# Tuning an antibody against cyanobacterial acetylglutamate kinase

The target is acetylglutamate kinase from Cyanobacteriota, and the sequence used here may be just one domain of it. The binder is an antibody Fv, made of heavy and light variable domains.

Target: MRTSKYAIRQLVEKALDIKKLTPEIENEINSELTQMGYISDVDYEALELLMAEMDAGRVKLVPSWGY

Starting antibody: VH: EVQLVESGGGLVQPGGSLRLSCAASGFTNNYYTISWVRQAPGKGLEWVASIDIYSGSTDYADSVKGRFTISADTSKNTAYLQMNSLRAEDTAVYYCARSGPLGGPFDLWGQGTLVTVSS VL: DIQMTQSPSSLSASVGDRVTITCRASQDIVYRLAWYQQKPGKAPKLLIYSASYLESGVPSRFSGSGSGTDFTLTISSLQPEDFATYYCQQLLSYPLTFGQGTKVEIK

A model of the two together, with the target as the first chain:
């Protein structure tokens, strides 16, 4: 149904670039995964990298930026 | 329509075994986690075990480690909870629930199946 | 392990009242917090995820706020169908843990 404008890899690259995982990025990744019938090796490897960077503390969970 | 249906509950004596099933229907992929959550009569919710359907990774609450085993058969779209060495304190309604692989919320729940451990 | 403590354990309120339920985590869980509603004899239902995001189909009178260790679920104008028990759950690390629940009764 959905034509994706963002691959999982692109969402992961956003988080890695800013060194932060926001609720918005996380929710978008989860939404894409729920709707995909298949995950490519590249997208799967990107998710593994994101999880490894979070475990190492190089990417941090941050809340939504409030007003 | 997406749903989860539990089965396999019943009455069992202490020290006995039961296997619960969590049948998934309407799912489009294998990128999710199935968790078992139990609720003793009149009590709150307690997480029991989880399995990541894609990777096969499992996690267990300390209260059930060594006694319970969570597994999945993706060809049948079914997760299982094998419960051995059952105790009276395992008496509860057992729910299965779905979440995303990044640890998202439990957005889909089954109706629950009752397990009673009594002599 | 991360312990979740809800307050109050129960409350009575009238239709139309503003109801506030709090949840405190024993460790910083950032935004990894969900709220569920459970009616007698039924499975829990997801209301709020990521601390403040409303699940699809949930009435807008429900809202969540907080981050870190202190979180709040608010019902802006209590309705008769909101009579239920509410649970918070942390989703940061295993073992996943729930608060003990808050029973909301209509006066």

The site spans a helix carrying Glu26, Asn27, Asn30 and Leu33, a second helix carrying Tyr44 and Met51, and loops around Leu21, Ile39 and Leu61. Antibody residues are labelled heavy or light and numbered sequentially along each chain; the others belong to the target.

All structures here are models, and the binding effects are predictions from scoring them, not measurements. Each design modifies the baseline, the best antibody so far, and replaces it only by scoring above it.

## 1. Heavy Tyr32→Phe

This CDR-H1 swap scores about level with the starting antibody. Neither ring makes steady contact with the target, so the hydroxyl appears to matter little.

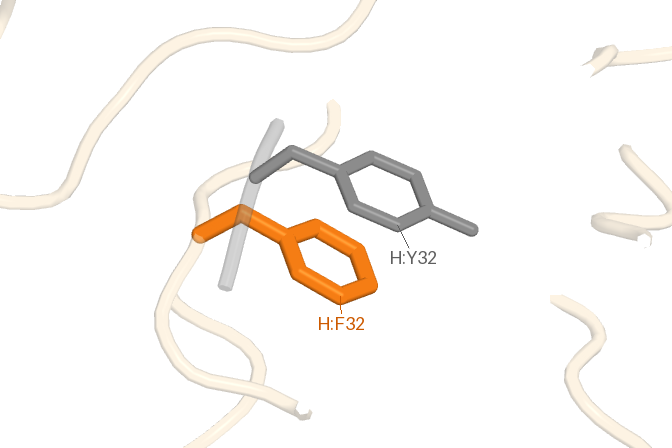
Heavy Tyr32→Phe, with no target residue near enough to draw; close-ups show old side chains in gray, new ones in orange and target residues in blue. Throughout, dashed lines are the polar contacts of just the one model drawn; some don't hold up in repeat predictions, and the text doesn't count them.

## 2. Heavy Tyr31→Ala

Heavy Tyr31→Ala is predicted to boost binding and becomes the baseline. The CDR-H1 tyrosine packs against Tyr38 and Ile39 and hydrogen-bonds to the Ile39 backbone; alanine keeps only the Ile39 packing. Heavy Asn29 also loses its backbone bonds to Leu33 and Met36. These losses don't explain the gain, though the rigid ring may be an awkward fit.

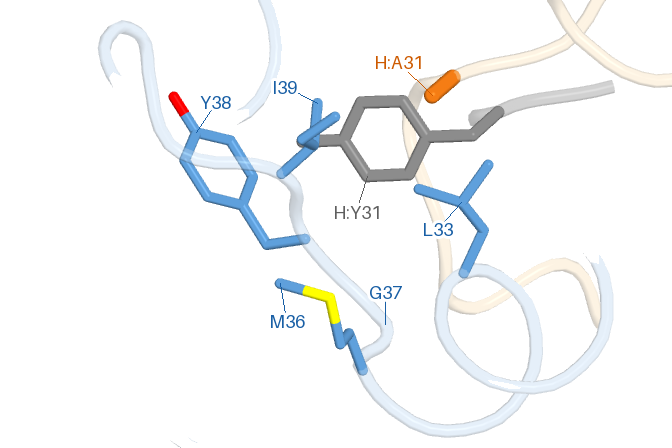
Heavy Tyr31→Ala beside Leu33, Tyr38 and Ile39.

## 3. Light Ser50→Gly and Leu92→Ile

Together, these swaps score below the baseline. Light Ser50, in CDR-L2, grazes Pro23 and Asn27, while glycine makes no steady contact. In CDR-L3, either residue at light 92 just brushes Leu61. Neither swap can be singled out as the cause.

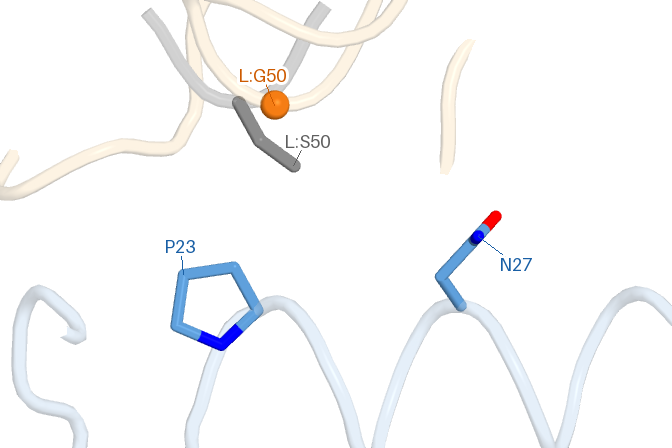
Light Ser50→Gly near Pro23 and Asn27.

## 4. Light Tyr31→Arg

Arginine at this CDR-L1 position is predicted to diminish binding. Tyrosine lies against Thr22, Pro23, Leu61 and Val62 and hydrogen-bonds to Glu26. Arginine forms a salt bridge with Glu26 and bonds to nearby backbone, but gives up the Leu61 packing, and light Tyr53 loses its bond to Glu24. The new polar contacts apparently can't replace the ring's fit.

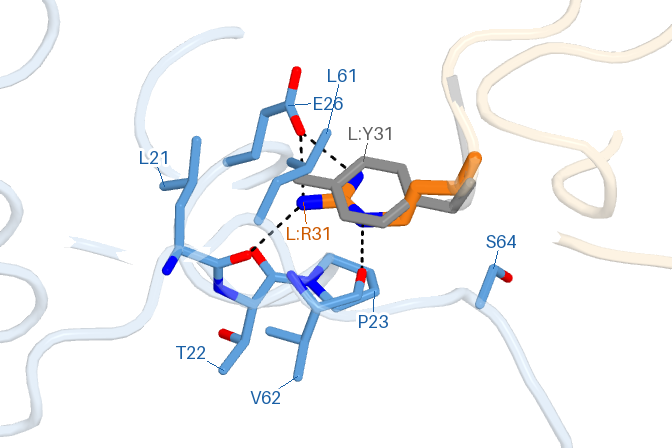
Light Tyr31→Arg among Leu21, Thr22, Pro23, Glu26 and Val62.

## 5. Light Tyr31→Asp

With aspartate here, the design scores far below the baseline. The model finds no reliable pose, so the new contacts are unknown. Losing the ring while placing a negative charge near Glu26 is a plausible cause.

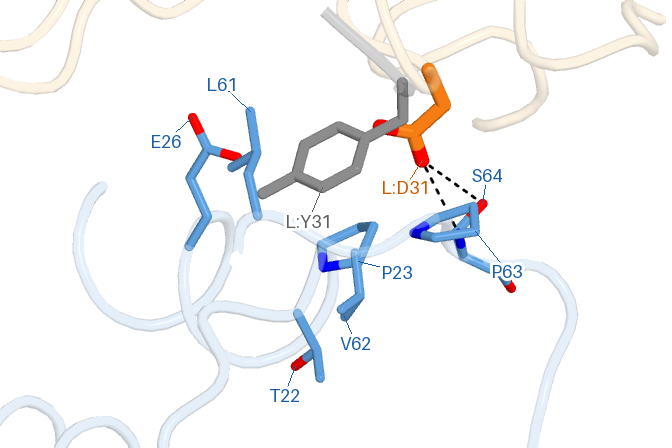
Light Tyr31→Asp with Pro23, Glu26 and Leu61.

## 6. Light Tyr53→Asn

This CDR-L2 swap is predicted to diminish binding. Tyrosine rests on Pro23 and hydrogen-bonds to Glu24 and Ser64, whereas asparagine only skims Pro23 and Asn27. It is probably too short to do either job.

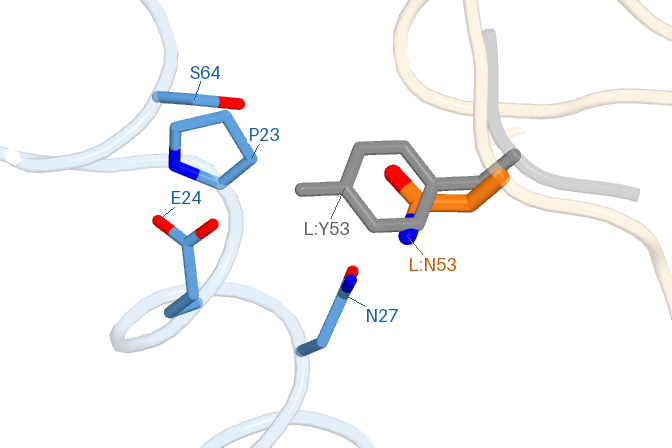
Light Tyr53→Asn near Pro23, Glu24, Asn27 and Ser64.

## 7. Light Arg32→Tyr

Light Arg32→Tyr is predicted to diminish binding sharply. This CDR-L1 arginine pairs its positive charge with Glu26 and leans on Leu61. The tyrosine version has no trustworthy pose, which suggests that the salt bridge, or the slimmer side chain, is important.

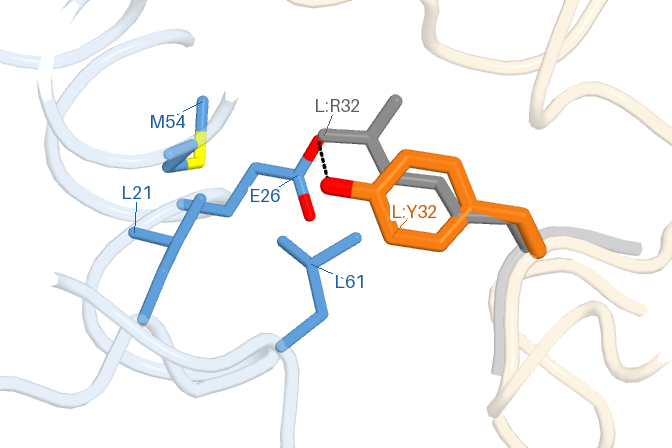
Light Arg32→Tyr beside Glu26 and Leu61.

## 8. Light Tyr31→Val

Valine in place of light Tyr31 scores below the baseline. It touches Pro63 but loses the tyrosine's packing and its bond to Glu26. A small hydrophobic group seems unable to span this surface.

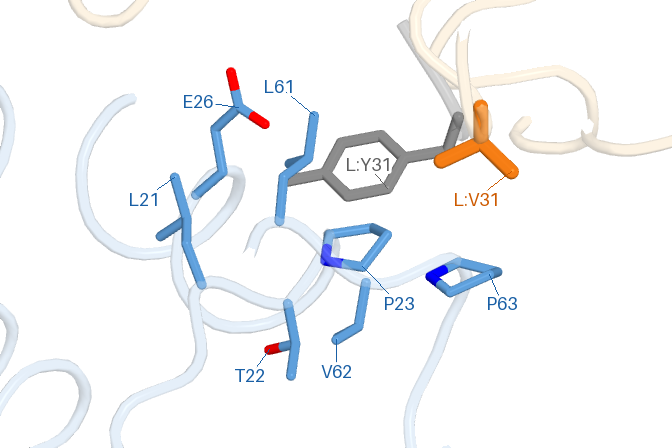
Light Tyr31→Val among Pro23, Glu26, Val62 and Pro63.

## 9. Heavy Ala31→Met

Methionine at heavy 31 leaves predicted binding about unchanged, so alanine stays. The longer chain reaches beyond Ile39 to Leu33 and Tyr44, and heavy Tyr54 picks up Met51. There is apparently room for a flexible side chain, but no reward for the extra contact.

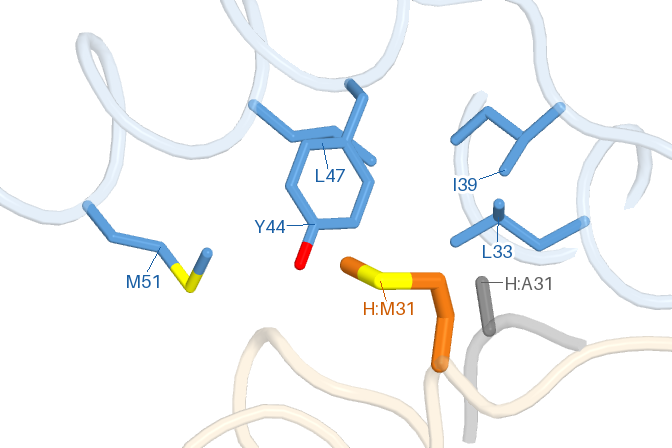
Heavy Ala31→Met near Leu33, Ile39 and Tyr44.

## 10. Light Tyr31→Val and Tyr49→Ile

This pair scores far below the baseline. It removes both the CDR-L1 ring and a framework ring that packs against Asn27, and no dependable pose emerges. Valine alone costs less in design 8, so isoleucine probably adds to the damage, at least in this combination.

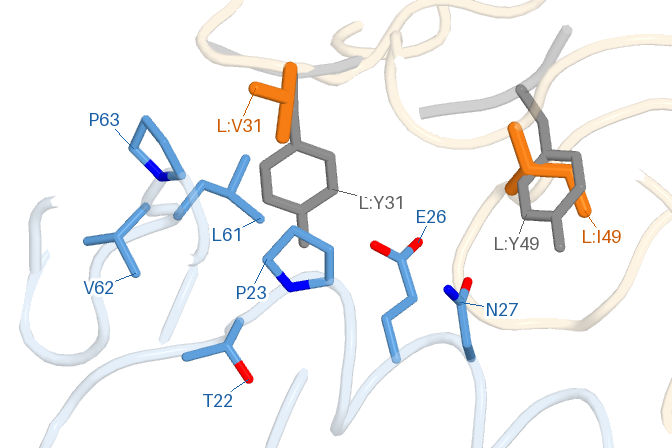
Light Tyr31→Val and Tyr49→Ile with Pro23, Glu26 and Asn27.

## 11. Light Tyr49→Thr

Threonine at light 49 scores roughly even with the baseline and is not kept. It barely reaches Asn27, while light Ser67 gains contact with Pro63 and heavy Asn29 bonds to the Leu33 backbone again. The ring looks dispensable when the rest is intact.

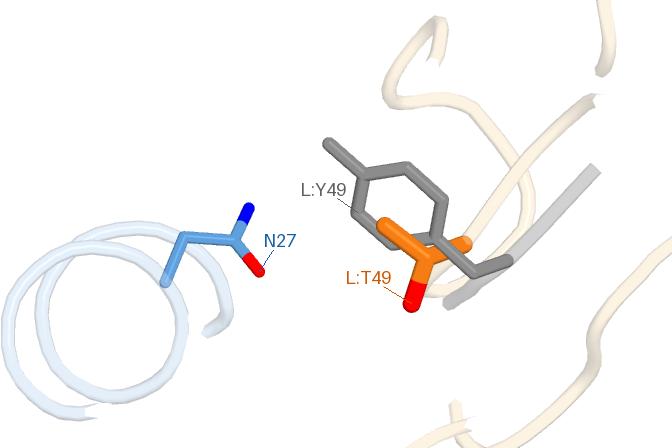
Light Tyr49→Thr beside Asn27.

## 12. Heavy Gly100→Ala and light Val30→Thr

These swaps are predicted to boost binding greatly, and both enter the baseline. In CDR-H3, alanine packs against Asn30, where glycine had no steady contact. Nearby heavy Leu102 gains packing with Leu21 and a bond from its backbone to Asn30, and heavy Asn29 regains its Leu33 bond.

In CDR-L1, threonine keeps valine's contact with Leu61 but lets go of Val62 and Pro63. Alanine may steady the heavy loop, since it is less flexible than glycine, but neither swap is tested alone.

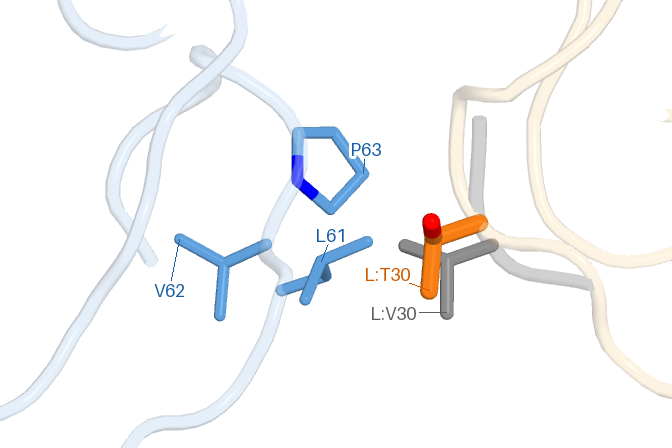
Light Val30→Thr near Leu61, Val62 and Pro63.

## 13. Light Tyr31→Leu

Leucine at light 31 scores far below the new baseline. The tyrosine now hydrogen-bonds to the Leu21 and Thr22 backbone as well as to Glu26. Leucine has neither its hydroxyl nor its flat face, which may be why the model cannot settle on a pose.

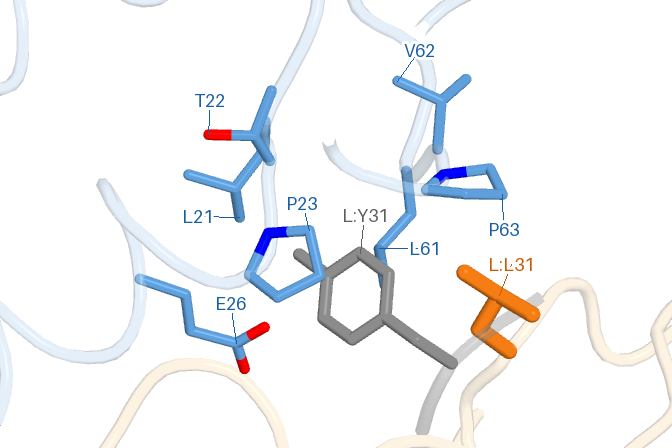
Light Tyr31→Leu among Leu21, Thr22, Pro23 and Glu26.

## 14. Heavy Asn29→Asp and Tyr54→Phe

The combination is predicted to diminish binding. In CDR-H1, aspartate touches Gly37 instead of Thr34 and loses the bond to the Leu33 backbone. In CDR-H2, phenylalanine still packs against Ile39 and Tyr44 but cannot hydrogen-bond to Asp41. Heavy Leu102 also slips off Leu47. Either swap could be responsible.

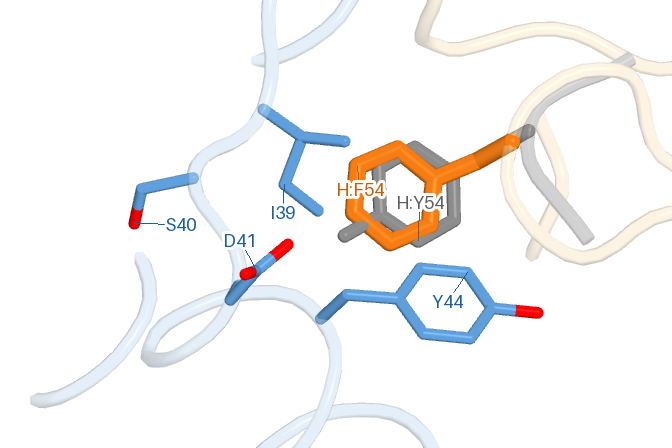
Heavy Tyr54→Phe beside Ile39, Asp41 and Tyr44.

## 15. Heavy Gly103→Glu and light Tyr31→Phe

A steep drop in predicted binding follows these swaps. Phenylalanine preserves the ring's packing but none of its hydrogen bonds. In CDR-H3, glycine sits lightly against Glu26 and Asn30, while glutamate finds no steady partner. Heavy Leu102 loses Leu21, Leu47 and its Asn30 bond. The missing hydroxyl and a disturbed heavy loop may both contribute.

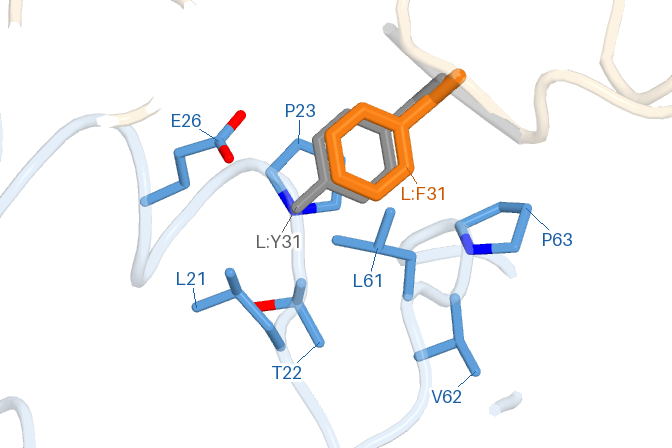
Light Tyr31→Phe among Leu21, Thr22, Glu26 and Leu61.

## 16. Heavy Gly103→Asn and light Tyr49→Phe

This design scores below the baseline. Phenylalanine packs against Asn27 as tyrosine does, but asparagine loses glycine's faint contacts, and heavy Leu102 again leaves Leu21. That hints that heavy 103 has little room for a side chain, though it is never changed alone.

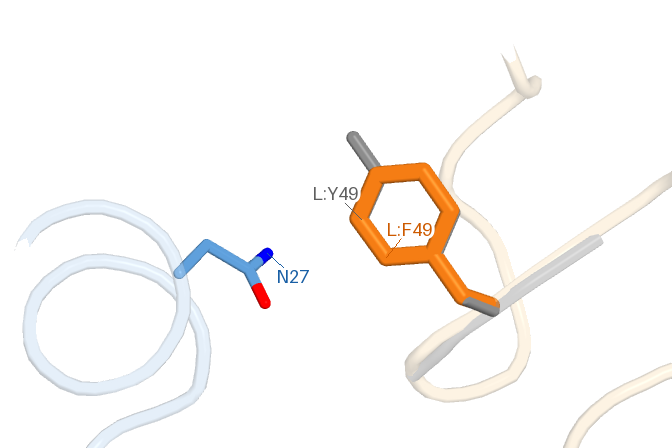
Light Tyr49→Phe beside Asn27.

## 17. Light Tyr31→Pro and Tyr53→Gln

Together these are predicted to diminish binding severely. Both rings that pack against Pro23 are gone, along with their bonding hydroxyls, and no convincing pose remains. Proline might also distort CDR-L1, but the effects can't be separated.

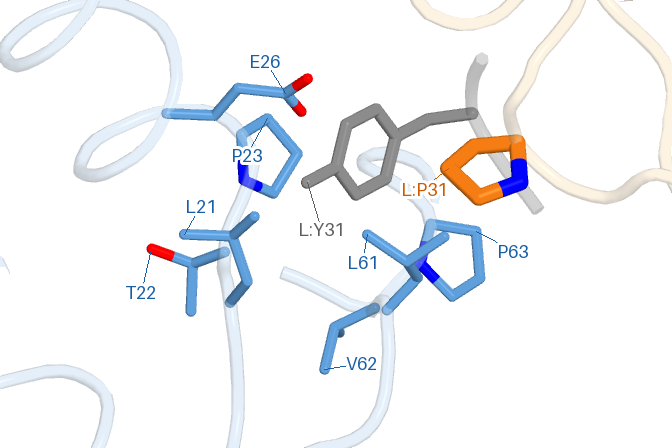
Light Tyr31→Pro with Thr22, Pro23, Glu26 and Leu61.

## 18. Heavy Asn29→Ser

Serine at heavy 29 makes little difference to predicted binding, so asparagine stays. It gives up the Thr34 contact but keeps the bond to the Leu33 backbone, suggesting that either small, neutral donor will do.

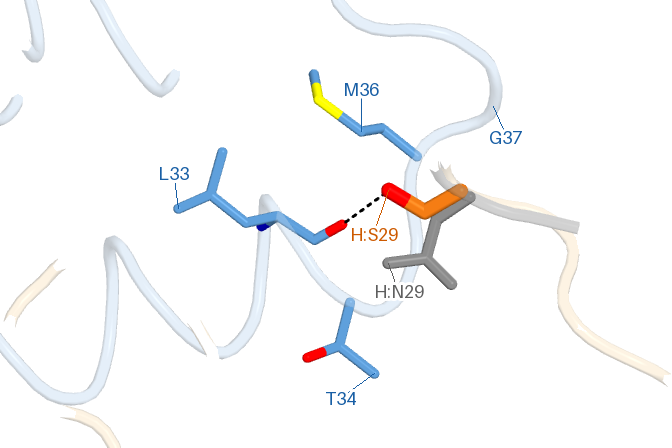
Heavy Asn29→Ser near Leu33 and Thr34.

## What this target wants from a binder

The best antibody is design 12, carrying heavy Tyr31→Ala, heavy Gly100→Ala and light Val30→Thr. It scores far above the start, and its modelled interface is moderately confident.

Final antibody: VH: EVQLVESGGGLVQPGGSLRLSCAASGFTNNAYTISWVRQAPGKGLEWVASIDIYSGSTDYADSVKGRFTISADTSKNTAYLQMNSLRAEDTAVYYCARSAPLGGPFDLWGQGTLVTVSS VL: DIQMTQSPSSLSASVGDRVTITCRASQDITYRLAWYQQKPGKAPKLLIYSASYLESGVPSRFSGSGSGTDFTLTISSLQPEDFATYYCQQLLSYPLTFGQGTKVEIK

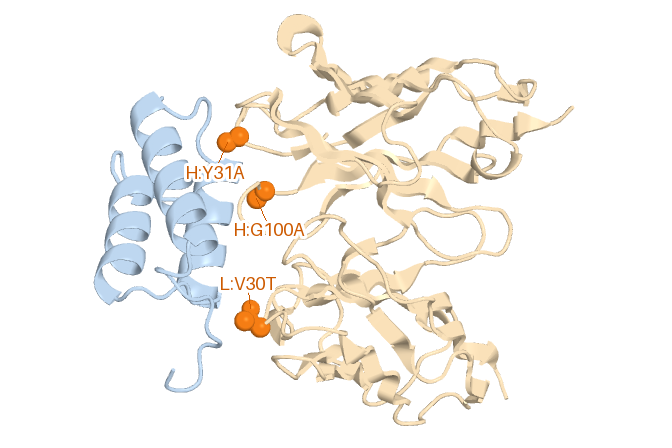
The final complex, with the target in pale blue, the antibody in pale orange and the changed side chains as orange spheres.

On the light chain, the predictions favor Tyr31, with a ring to cover the surface between Pro23 and Leu61 and a hydroxyl to bond near Glu26. Every design replacing it scores lower. They also favor positively charged Arg32 against Glu26, and Tyr53 reaching across Pro23 to Glu24. Light 49 is more forgiving, accepting threonine.

On the heavy chain, they favor alanine or methionine over tyrosine at 31, and Ala100 in combination with light Thr30. Leu102, never swapped, supplies hydrophobic packing against Leu21, Ile29, Leu47 and Met51. Evidence from paired swaps tentatively supports keeping Gly103, Tyr54 for its bond to Asp41, and a neutral hydrogen-bond donor at 29.

The predictions argue against stripping the light-chain rings around Pro23, removing the positive charge beside Glu26 or adding negative charge near it. Extra contacts alone are no guarantee of a higher score.